Target, the sulfur transfer protein involved in thiamine biosynthesis from Halobacteria: MRVTVDVKGETTHEIDLEELGTAGGSGGRSEPTYADLLGAVDLSPHEVSVLVDGRPVPEDQPVDSDEVTVLRLIKGGAA

Starting binder, a nanobody (VHH): QVQLVESGGGLVQAGGSLRLSCAASGSISSIDMMGWYRQAPGKERELVAAIFPIVGVTYYADSVKGRFTISRDNAKNTVYLQMNSLKPEDTAVYYCAAYTRSDGRMYWGQGTQVTVSS

The predicted pose of the binder on its target:
């Protein structure tokens, strides 16, 4: 499944969950989470909020949407 | 636990302005996001505007961008929604909401009616 990750005010990424989630193999694979998705675009869960359908989602929740909005929350550090 | 109390709704003519207020109380130190949602009859509740209180970052739905402004008062733990250039399509019950990262929960107010007459 490909997920559109819109980092608001910056750029949009297309991330293939199959490449994130299946890399762990049959014995150790977990479903990729929103935290894993953020790692693929070099963002920390502590520096952003992830929104799905306008509502924040916990970063440790498995990815269940193909459209994700990311808002930066870094105080005074990033623009 | 977070309690949210909305105020400021009412009847207003199209093209007019209205300001909503939402006061938060309870375990407010854990709030990561406050926002306004709205629900018109027969429609799903949708995000209108959000603010992340620590950093002051704001977000707006495309349908209200340029017309609505969210702001907050740190001293009172209150967020405001300034609604300008109101349209009949803005008619809805407006809900204040807060997201707490510590427990991953959304907290909701009871809602305030906004009615925009033509």
């Amino acid at each position: 499944m490909r997920v559109t990750v819109d980092v608001k005010g910056e750029t949009t990424h297309e991330i293939d969950l199959e490449e994130l989630g299946t890399a762990g193999g049959s014995g150790g694979r977990s479903e990729p989470t929103y935290a894993d998705l953020l790692g693929a675009v070099d963002l920390s869960p502590h520096e952003v909020s992830v929104l799905v359908d306008g509502r924040p989602v916990p970063e440790d929740q498995p990815v269940d949407s193909d459209e994700v909005t990311v808002l930066r929350l870094i105080k005074g550090g990033a623009a | 636990q977070v309690q949210l109390v909305e105020s400021g709704g009412g009847l207003v003519q199209a093209g007019g302005s209205l300001r909503l207020s939402c006061a938060a109380s309870g375990s407010i130190s854990s709030i990561d996001m406050m926002g306004w949602y709205r629900q018109a009859p027969g429609k799903e509740r949708e995000l209108v505007a959000a603010i992340f209180p620590i950093v002051g970052v704001t977000y707006y739905a495309d349908s209200v961008k340029g017309r609505f402004t969210i702001s907050r008062d740190n001293a009172k733990n209150t967020v405001y929604l300034q609604m300008n250039s109101l349209k009949p399509e803005d008619t809805a019950v407006y809900y204040c909401a807060a997201y707490t990262r510590s427990d991953g929960r959304m907290y909701w107010g009871q809602g305030t009616q906004v009615t925009v007459s033509s």

The site is a largely hydrophobic patch of the target, formed by strand residues S49 and L71 and loop residues P56 and L73, with K8 and R55 nearby. The binder meets it with all three complementarity-determining regions (CDRs) and with framework residues Y37, L47 and W108. Numbering is sequential along each chain. All structures and binding effects are computed rather than measured, and may be mistaken.

Each design is compared with the parent sequence, the best so far, and replaces it only by coming out ahead. Substitutions are always in the binder.

## Design 1: Y59E

Binder Y59, in CDR2, rests against target K8 and L71. With Y59E, the modelled interaction gets weaker. The binder can no longer be placed reliably. Glutamate could in principle pair with K8, but that probably does not repay the loss of an aromatic ring against L71.

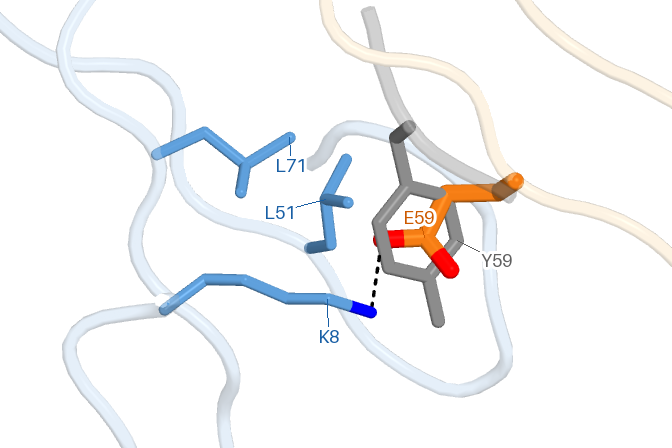
Y59E beside target K8, L51 and L71, with the old side chain gray, the new one orange and target residues blue. The close-ups each come from a single predicted structure, whose polar contacts are dashed; the discussion ignores those that don't recur across predictions.

## Design 2: F52V, Y59W, Y99N

In CDR2, F52 contacts target S49, L71 and L73, and Y59 contacts K8 and L71; in CDR3, Y99 lies against target P56. The combination of F52V, Y59W and Y99N comes out behind in the prediction, and its binding geometry is uncertain. Altering three aromatic residues together may disturb too much of the interface, but no single substitution can be blamed.

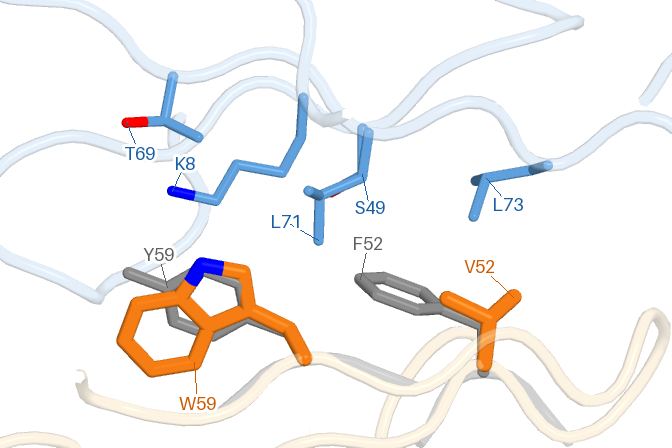
Y59W and F52V, overlaid on the parent pose, with target K8, S49, T69, L71 and L73.

## Design 3: V55F, M106D

V55 in CDR2 touches target L73, and M106 in CDR3 touches target P56. V55F with M106D leaves the modelled interaction essentially unchanged, so the parent is kept. The binder repositions: F55 reaches target L73 and I74, and D106 forms a salt bridge with target R55. However, position 106 leaves P56 and binder W108 loses R55, so gains and losses may cancel.

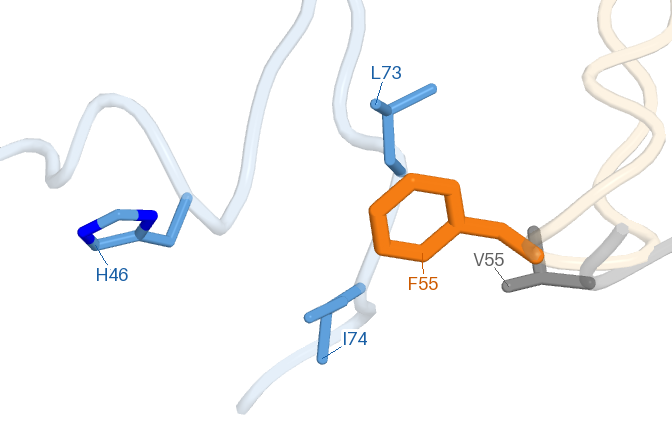
V55F with target H46, L73 and I74, the parent binder overlaid on the new pose.

## Design 4: R101V

R101, in CDR3, hydrogen-bonds to the backbone of target P45 and V48. R101V weakens the modelled interaction, and no dependable pose emerges. Valine is short and has no side-chain hydrogen-bond donor, so it presumably cannot satisfy those backbone carbonyls.

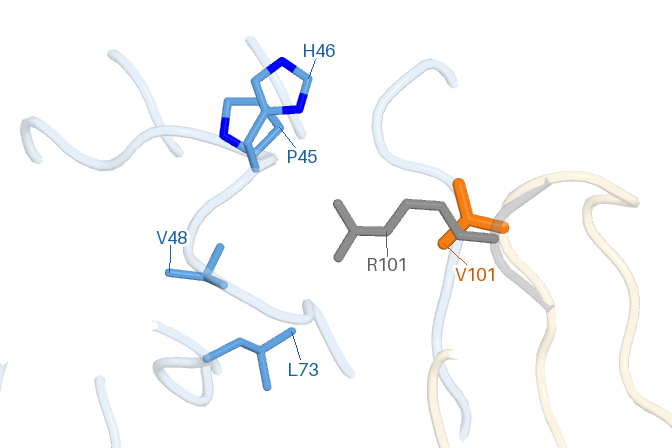
R101V, overlaid on the parent pose, with target P45, H46, V48 and L73.

## Design 5: I54Q, G104R

Neither I54 in CDR2 nor G104 in CDR3 makes a consistent contact with the target. With I54Q and G104R, the design comes out ahead in the prediction and becomes the parent sequence. Q54 also stays clear of the target, whereas R104 lies along target P58 and forms a salt bridge with D60. Reaching this acidic loop is the likelier source of the gain, although the substitutions are not tested separately.

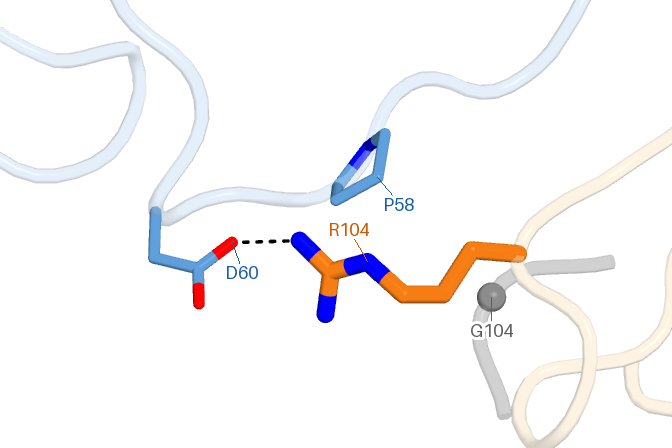
G104R with target P58 and D60.

## Design 6: Y99S

Y99S replaces the CDR3 ring that lies against target P56. The modelled interaction gets weaker, and the binder's placement becomes unreliable. Aromatic rings stack well on proline, and serine is probably too small to cover it. The asparagine in design 2 fits the same reading.

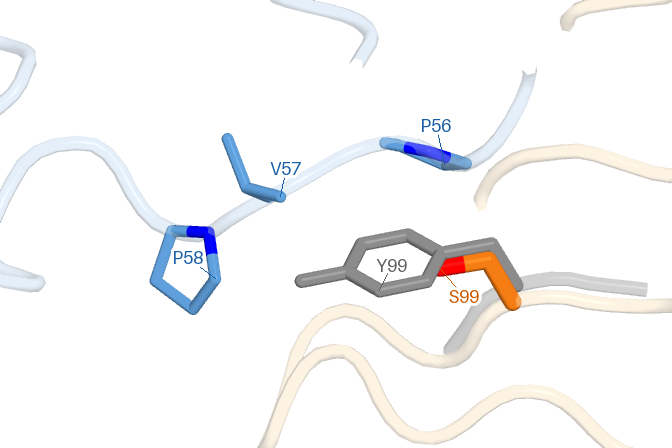
Y99S with target P56, V57 and P58.

## Design 7: T58P

T58 sits in CDR2 without a persistent target contact. T58P falls behind the parent in the prediction and yields no well-defined complex. Direct contacts do not explain this. Proline removes a backbone NH and restricts the chain, which may distort the segment carrying binder V57 and Y59.

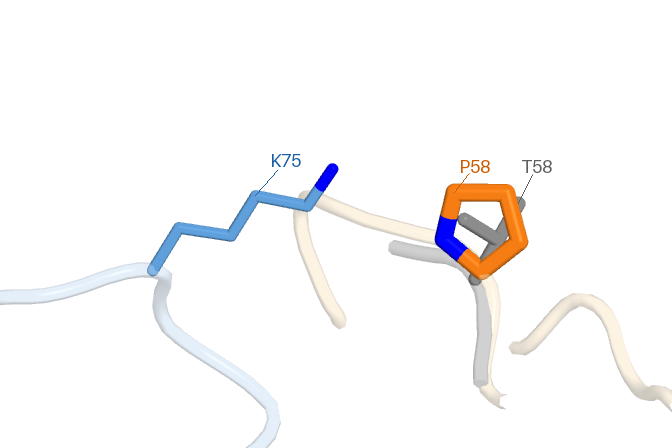
T58P, overlaid on the parent pose, with target K75.

## Design 8: V57S

Binder V57, in CDR2, contacts target L73 and K75. V57S makes little difference to the modelled interaction and is not carried forward. Serine keeps L73, gives up K75 and hydrogen-bonds to the backbone of target I74, apparently an even trade of packing for a polar contact.

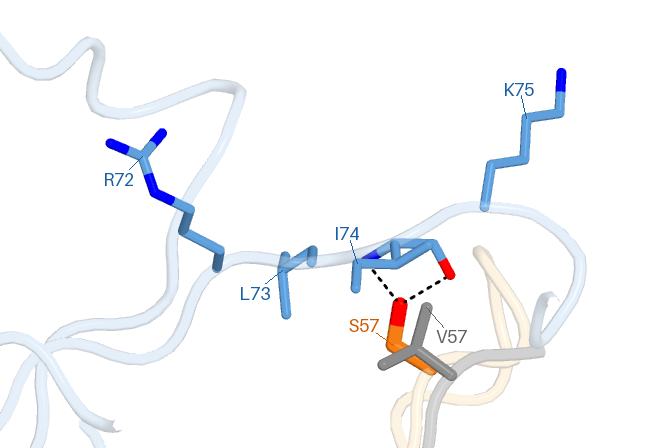
V57S with target R72, L73, I74 and K75.

## Design 9: M33F, Q54R, R101K

M33 in CDR1 touches target P56, while Q54 and, in this parent's model, R101 have no consistent partner. Together, M33F, Q54R and R101K make the modelled interaction stronger, and all are carried forward. F33 keeps the P56 contact, R54 remains off the target, and K101 just grazes target E59. Elsewhere, binder D62 gains a salt bridge with target K8. A rigid ring may suit the proline better than methionine does, but the gain cannot be assigned to one substitution.

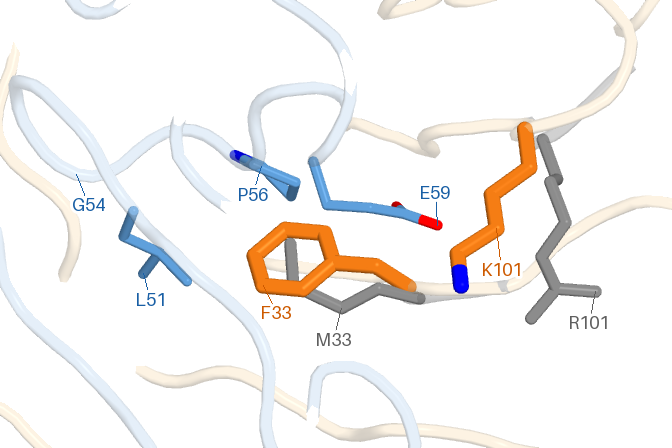
M33F and R101K with target L51, G54, P56 and E59.

## Design 10: F52V

F52V, part of design 2, is now made alone in a parent that carries F33. The original F52 contacts target S49, L71 and L73. This design comes out ahead in the prediction and is the new parent sequence.

V52 retains L71 and L73, and the binder settles into a different position. Binder F33 gains target S49 and L51, and binder D32 reaches L73. In exchange, binder V57 leaves L73, Y59 leaves L71, and the D62 salt bridge to K8 is lost. The smaller side chain probably lets CDR1 move onto the target's strands. The contrast with design 2 suggests that the effect depends on the accompanying residues.

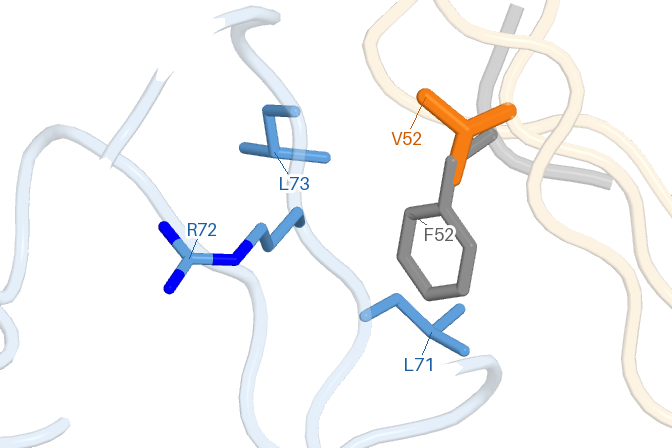
F52V with target L71, R72 and L73, the parent binder overlaid on the new pose.

## Design 11: D32Y

D32, in CDR1, now lies against target L73. With D32Y, the modelled interaction gets much weaker, and the binder has no reliable placement. Tyrosine can pack well with leucine, but there is probably no room for it where CDR1 approaches the target so closely.

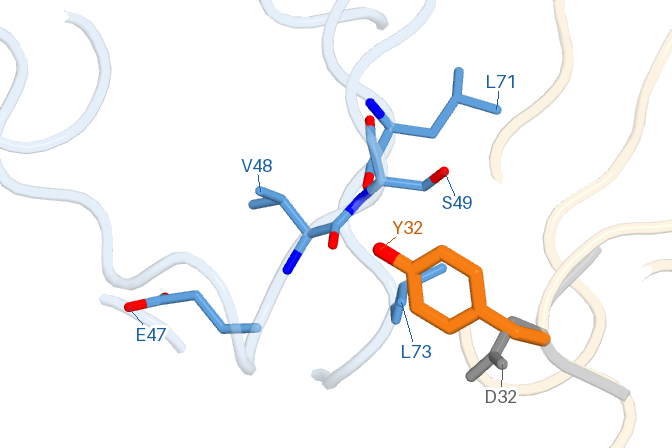
D32Y, overlaid on the parent pose, with target E47, V48, S49, L71 and L73.

## Design 12: D32S

D32S changes the same neighbor of target L73. The modelled interaction gets stronger, and S32 enters the parent sequence. The L73 contact is retained, so the benefit may come from removing a charge that is costly to bury beside leucine. Taken with design 11, this suggests that the position suits a small, neutral residue.

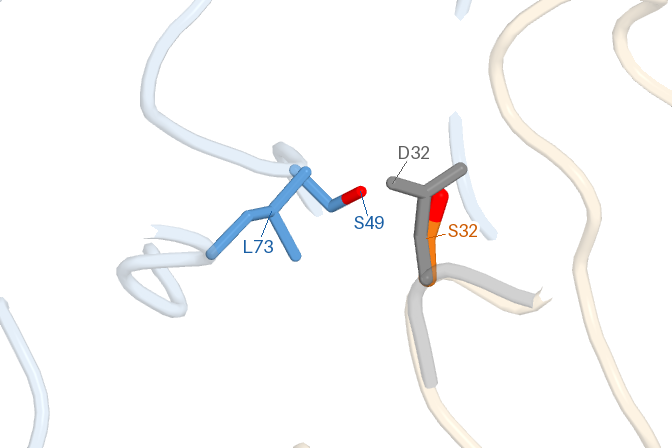
D32S with target S49 and L73.

## Design 13: V52M

V52 sits against target L71 and L73. V52M comes out far behind in the prediction. Methionine contacts only L71, and binder F33 loses target S49. Both side chains are hydrophobic, so shape is the likely issue: the longer one may hinder the close approach that compact valine allows.

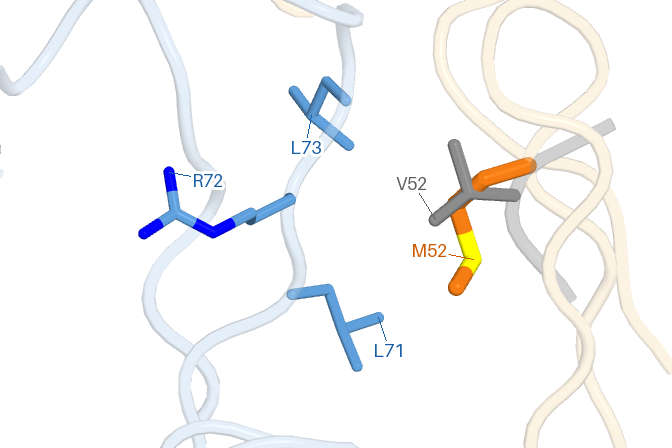
V52M with target L71, R72 and L73.

## Design 14: V52F, K101R, D103T

V52 contacts target L71 and L73. In this parent, K101 hydrogen-bonds to the backbone of target P45 and V48, forms a salt bridge with E59 and touches L73; D103 in CDR3 has no regular partner. The modelled interaction is much weaker with V52F, K101R and D103T.

The binder moves back toward its earlier arrangement. F52 regains target S49, and binder V57 and Y59 return to L73 and L71, but S32 loses L73 and F33 loses S49 and L51. R101 keeps only the salt bridge, and T103 stays off the target. This largely reverses design 10 and points to bulk at position 52, although K101R may also contribute.

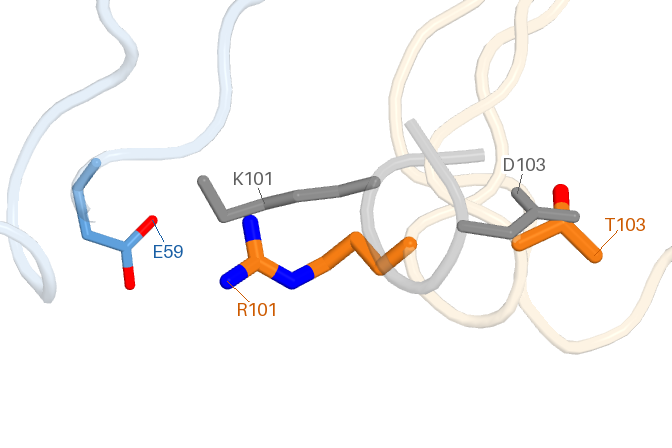
K101R and D103T with target E59, the parent binder overlaid on the new pose.

## Design 15: R104K, M106F

R104 engages target P58 and D60, and M106 touches target P56. R104K with M106F puts the design behind in the prediction. K104 no longer holds a contact, and although F106 stays on P56, binder Y37 and W108 both lose target R55. Lysine may lack the reach needed for D60, or the larger ring may displace the framework; this design cannot distinguish the two.

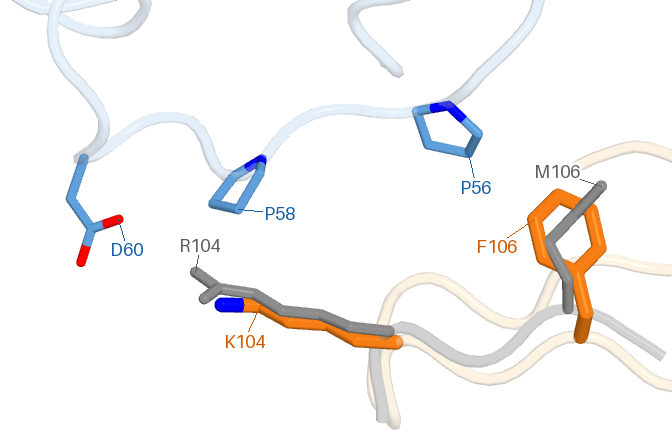
R104K and M106F with target P56, P58 and D60.

## Design 16: F33L, V55Y

F33 spans target S49, L51, P56 and L71, while V55 contacts target L73, I74 and K75. Combining F33L and V55Y greatly weakens the modelled interaction. L33 retains only L71 and Y55 only I74; binder S32 also loses L73, and Y37 loses target R55. Leucine probably cannot cover the surface that the ring does. Tyrosine may add to the loss, although an aromatic at 55 is tolerated in the different setting of design 3.

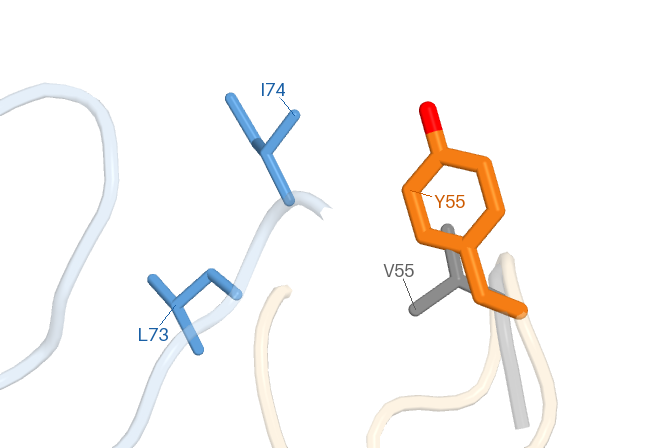
V55Y with target L73 and I74, the parent binder overlaid on the new pose.

## Design 17: K101R

K101R, made alone, replaces the lysine that engages the target's P45 and V48 backbone, E59 and L73. The modelled interaction gets weaker. Arginine keeps P45 and E59 but loses V48 and L73, and a new salt bridge from binder R104 to E59 does not compensate. Since the charge is unchanged, lysine's compact ammonium group probably fits this spot better than the broad guanidinium.

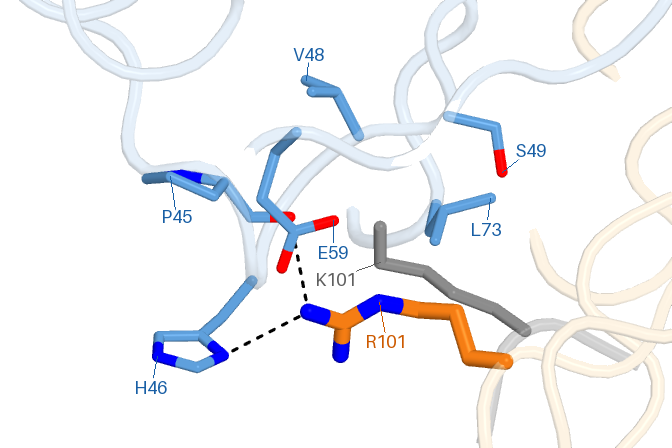
K101R with target P45, H46, V48, S49, E59 and L73.

## What the predictions favor

The best sequence is design 12, which carries D32S, M33F, F52V, I54R, R101K and G104R. It comes out far ahead of the starting binder in the prediction, with a confidently modelled interface.

Final sequence: QVQLVESGGGLVQAGGSLRLSCAASGSISSISFMGWYRQAPGKERELVAAIVPRVGVTYYADSVKGRFTISRDNAKNTVYLQMNSLKPEDTAVYYCAAYTKSDRRMYWGQGTQVTVSS

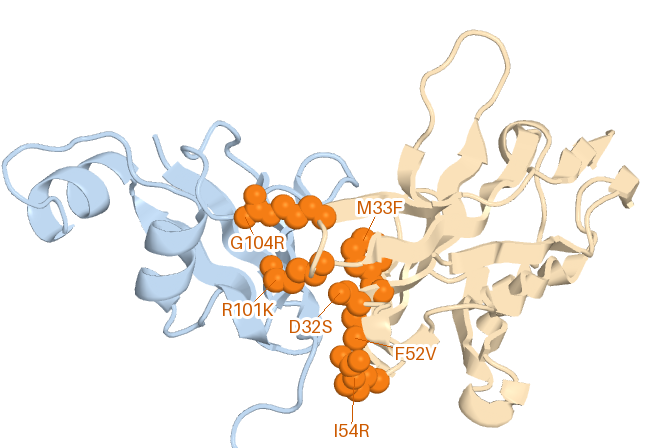
The final complex, with the target pale blue, the binder pale orange and side chains that differ from the start shown as orange spheres.

The predictions favor close, nonpolar coverage of the target's central patch. Binder F33 provides a broad ring over target S49, L51, P56 and L71, apparently helped by a compact valine at 52 and a small, neutral residue at 32, both against L73. V55 extends the coverage to target I74 and K75. Binder Y99 and M106 flank target P56, and Y59 lies against K8 and T69, while framework Y37, L47 and W108 hold target G54 and R55.

At the acidic edge, the predictions favor specific cations: lysine at binder 101 for target E59 and the P45 and V48 backbone, and probably arginine at 104 for P58 and D60. Binder R54 has no evident role at the interface.

The changes to avoid are bulk at binder 32, larger side chains at 52 once F33 is present, loss of the ring at 99 and probably at 33, valine or arginine in place of lysine at 101, glutamate at 59 and proline at 58. An added salt bridge or hydrogen bond brings no predicted gain in the designs that give up packing to make it.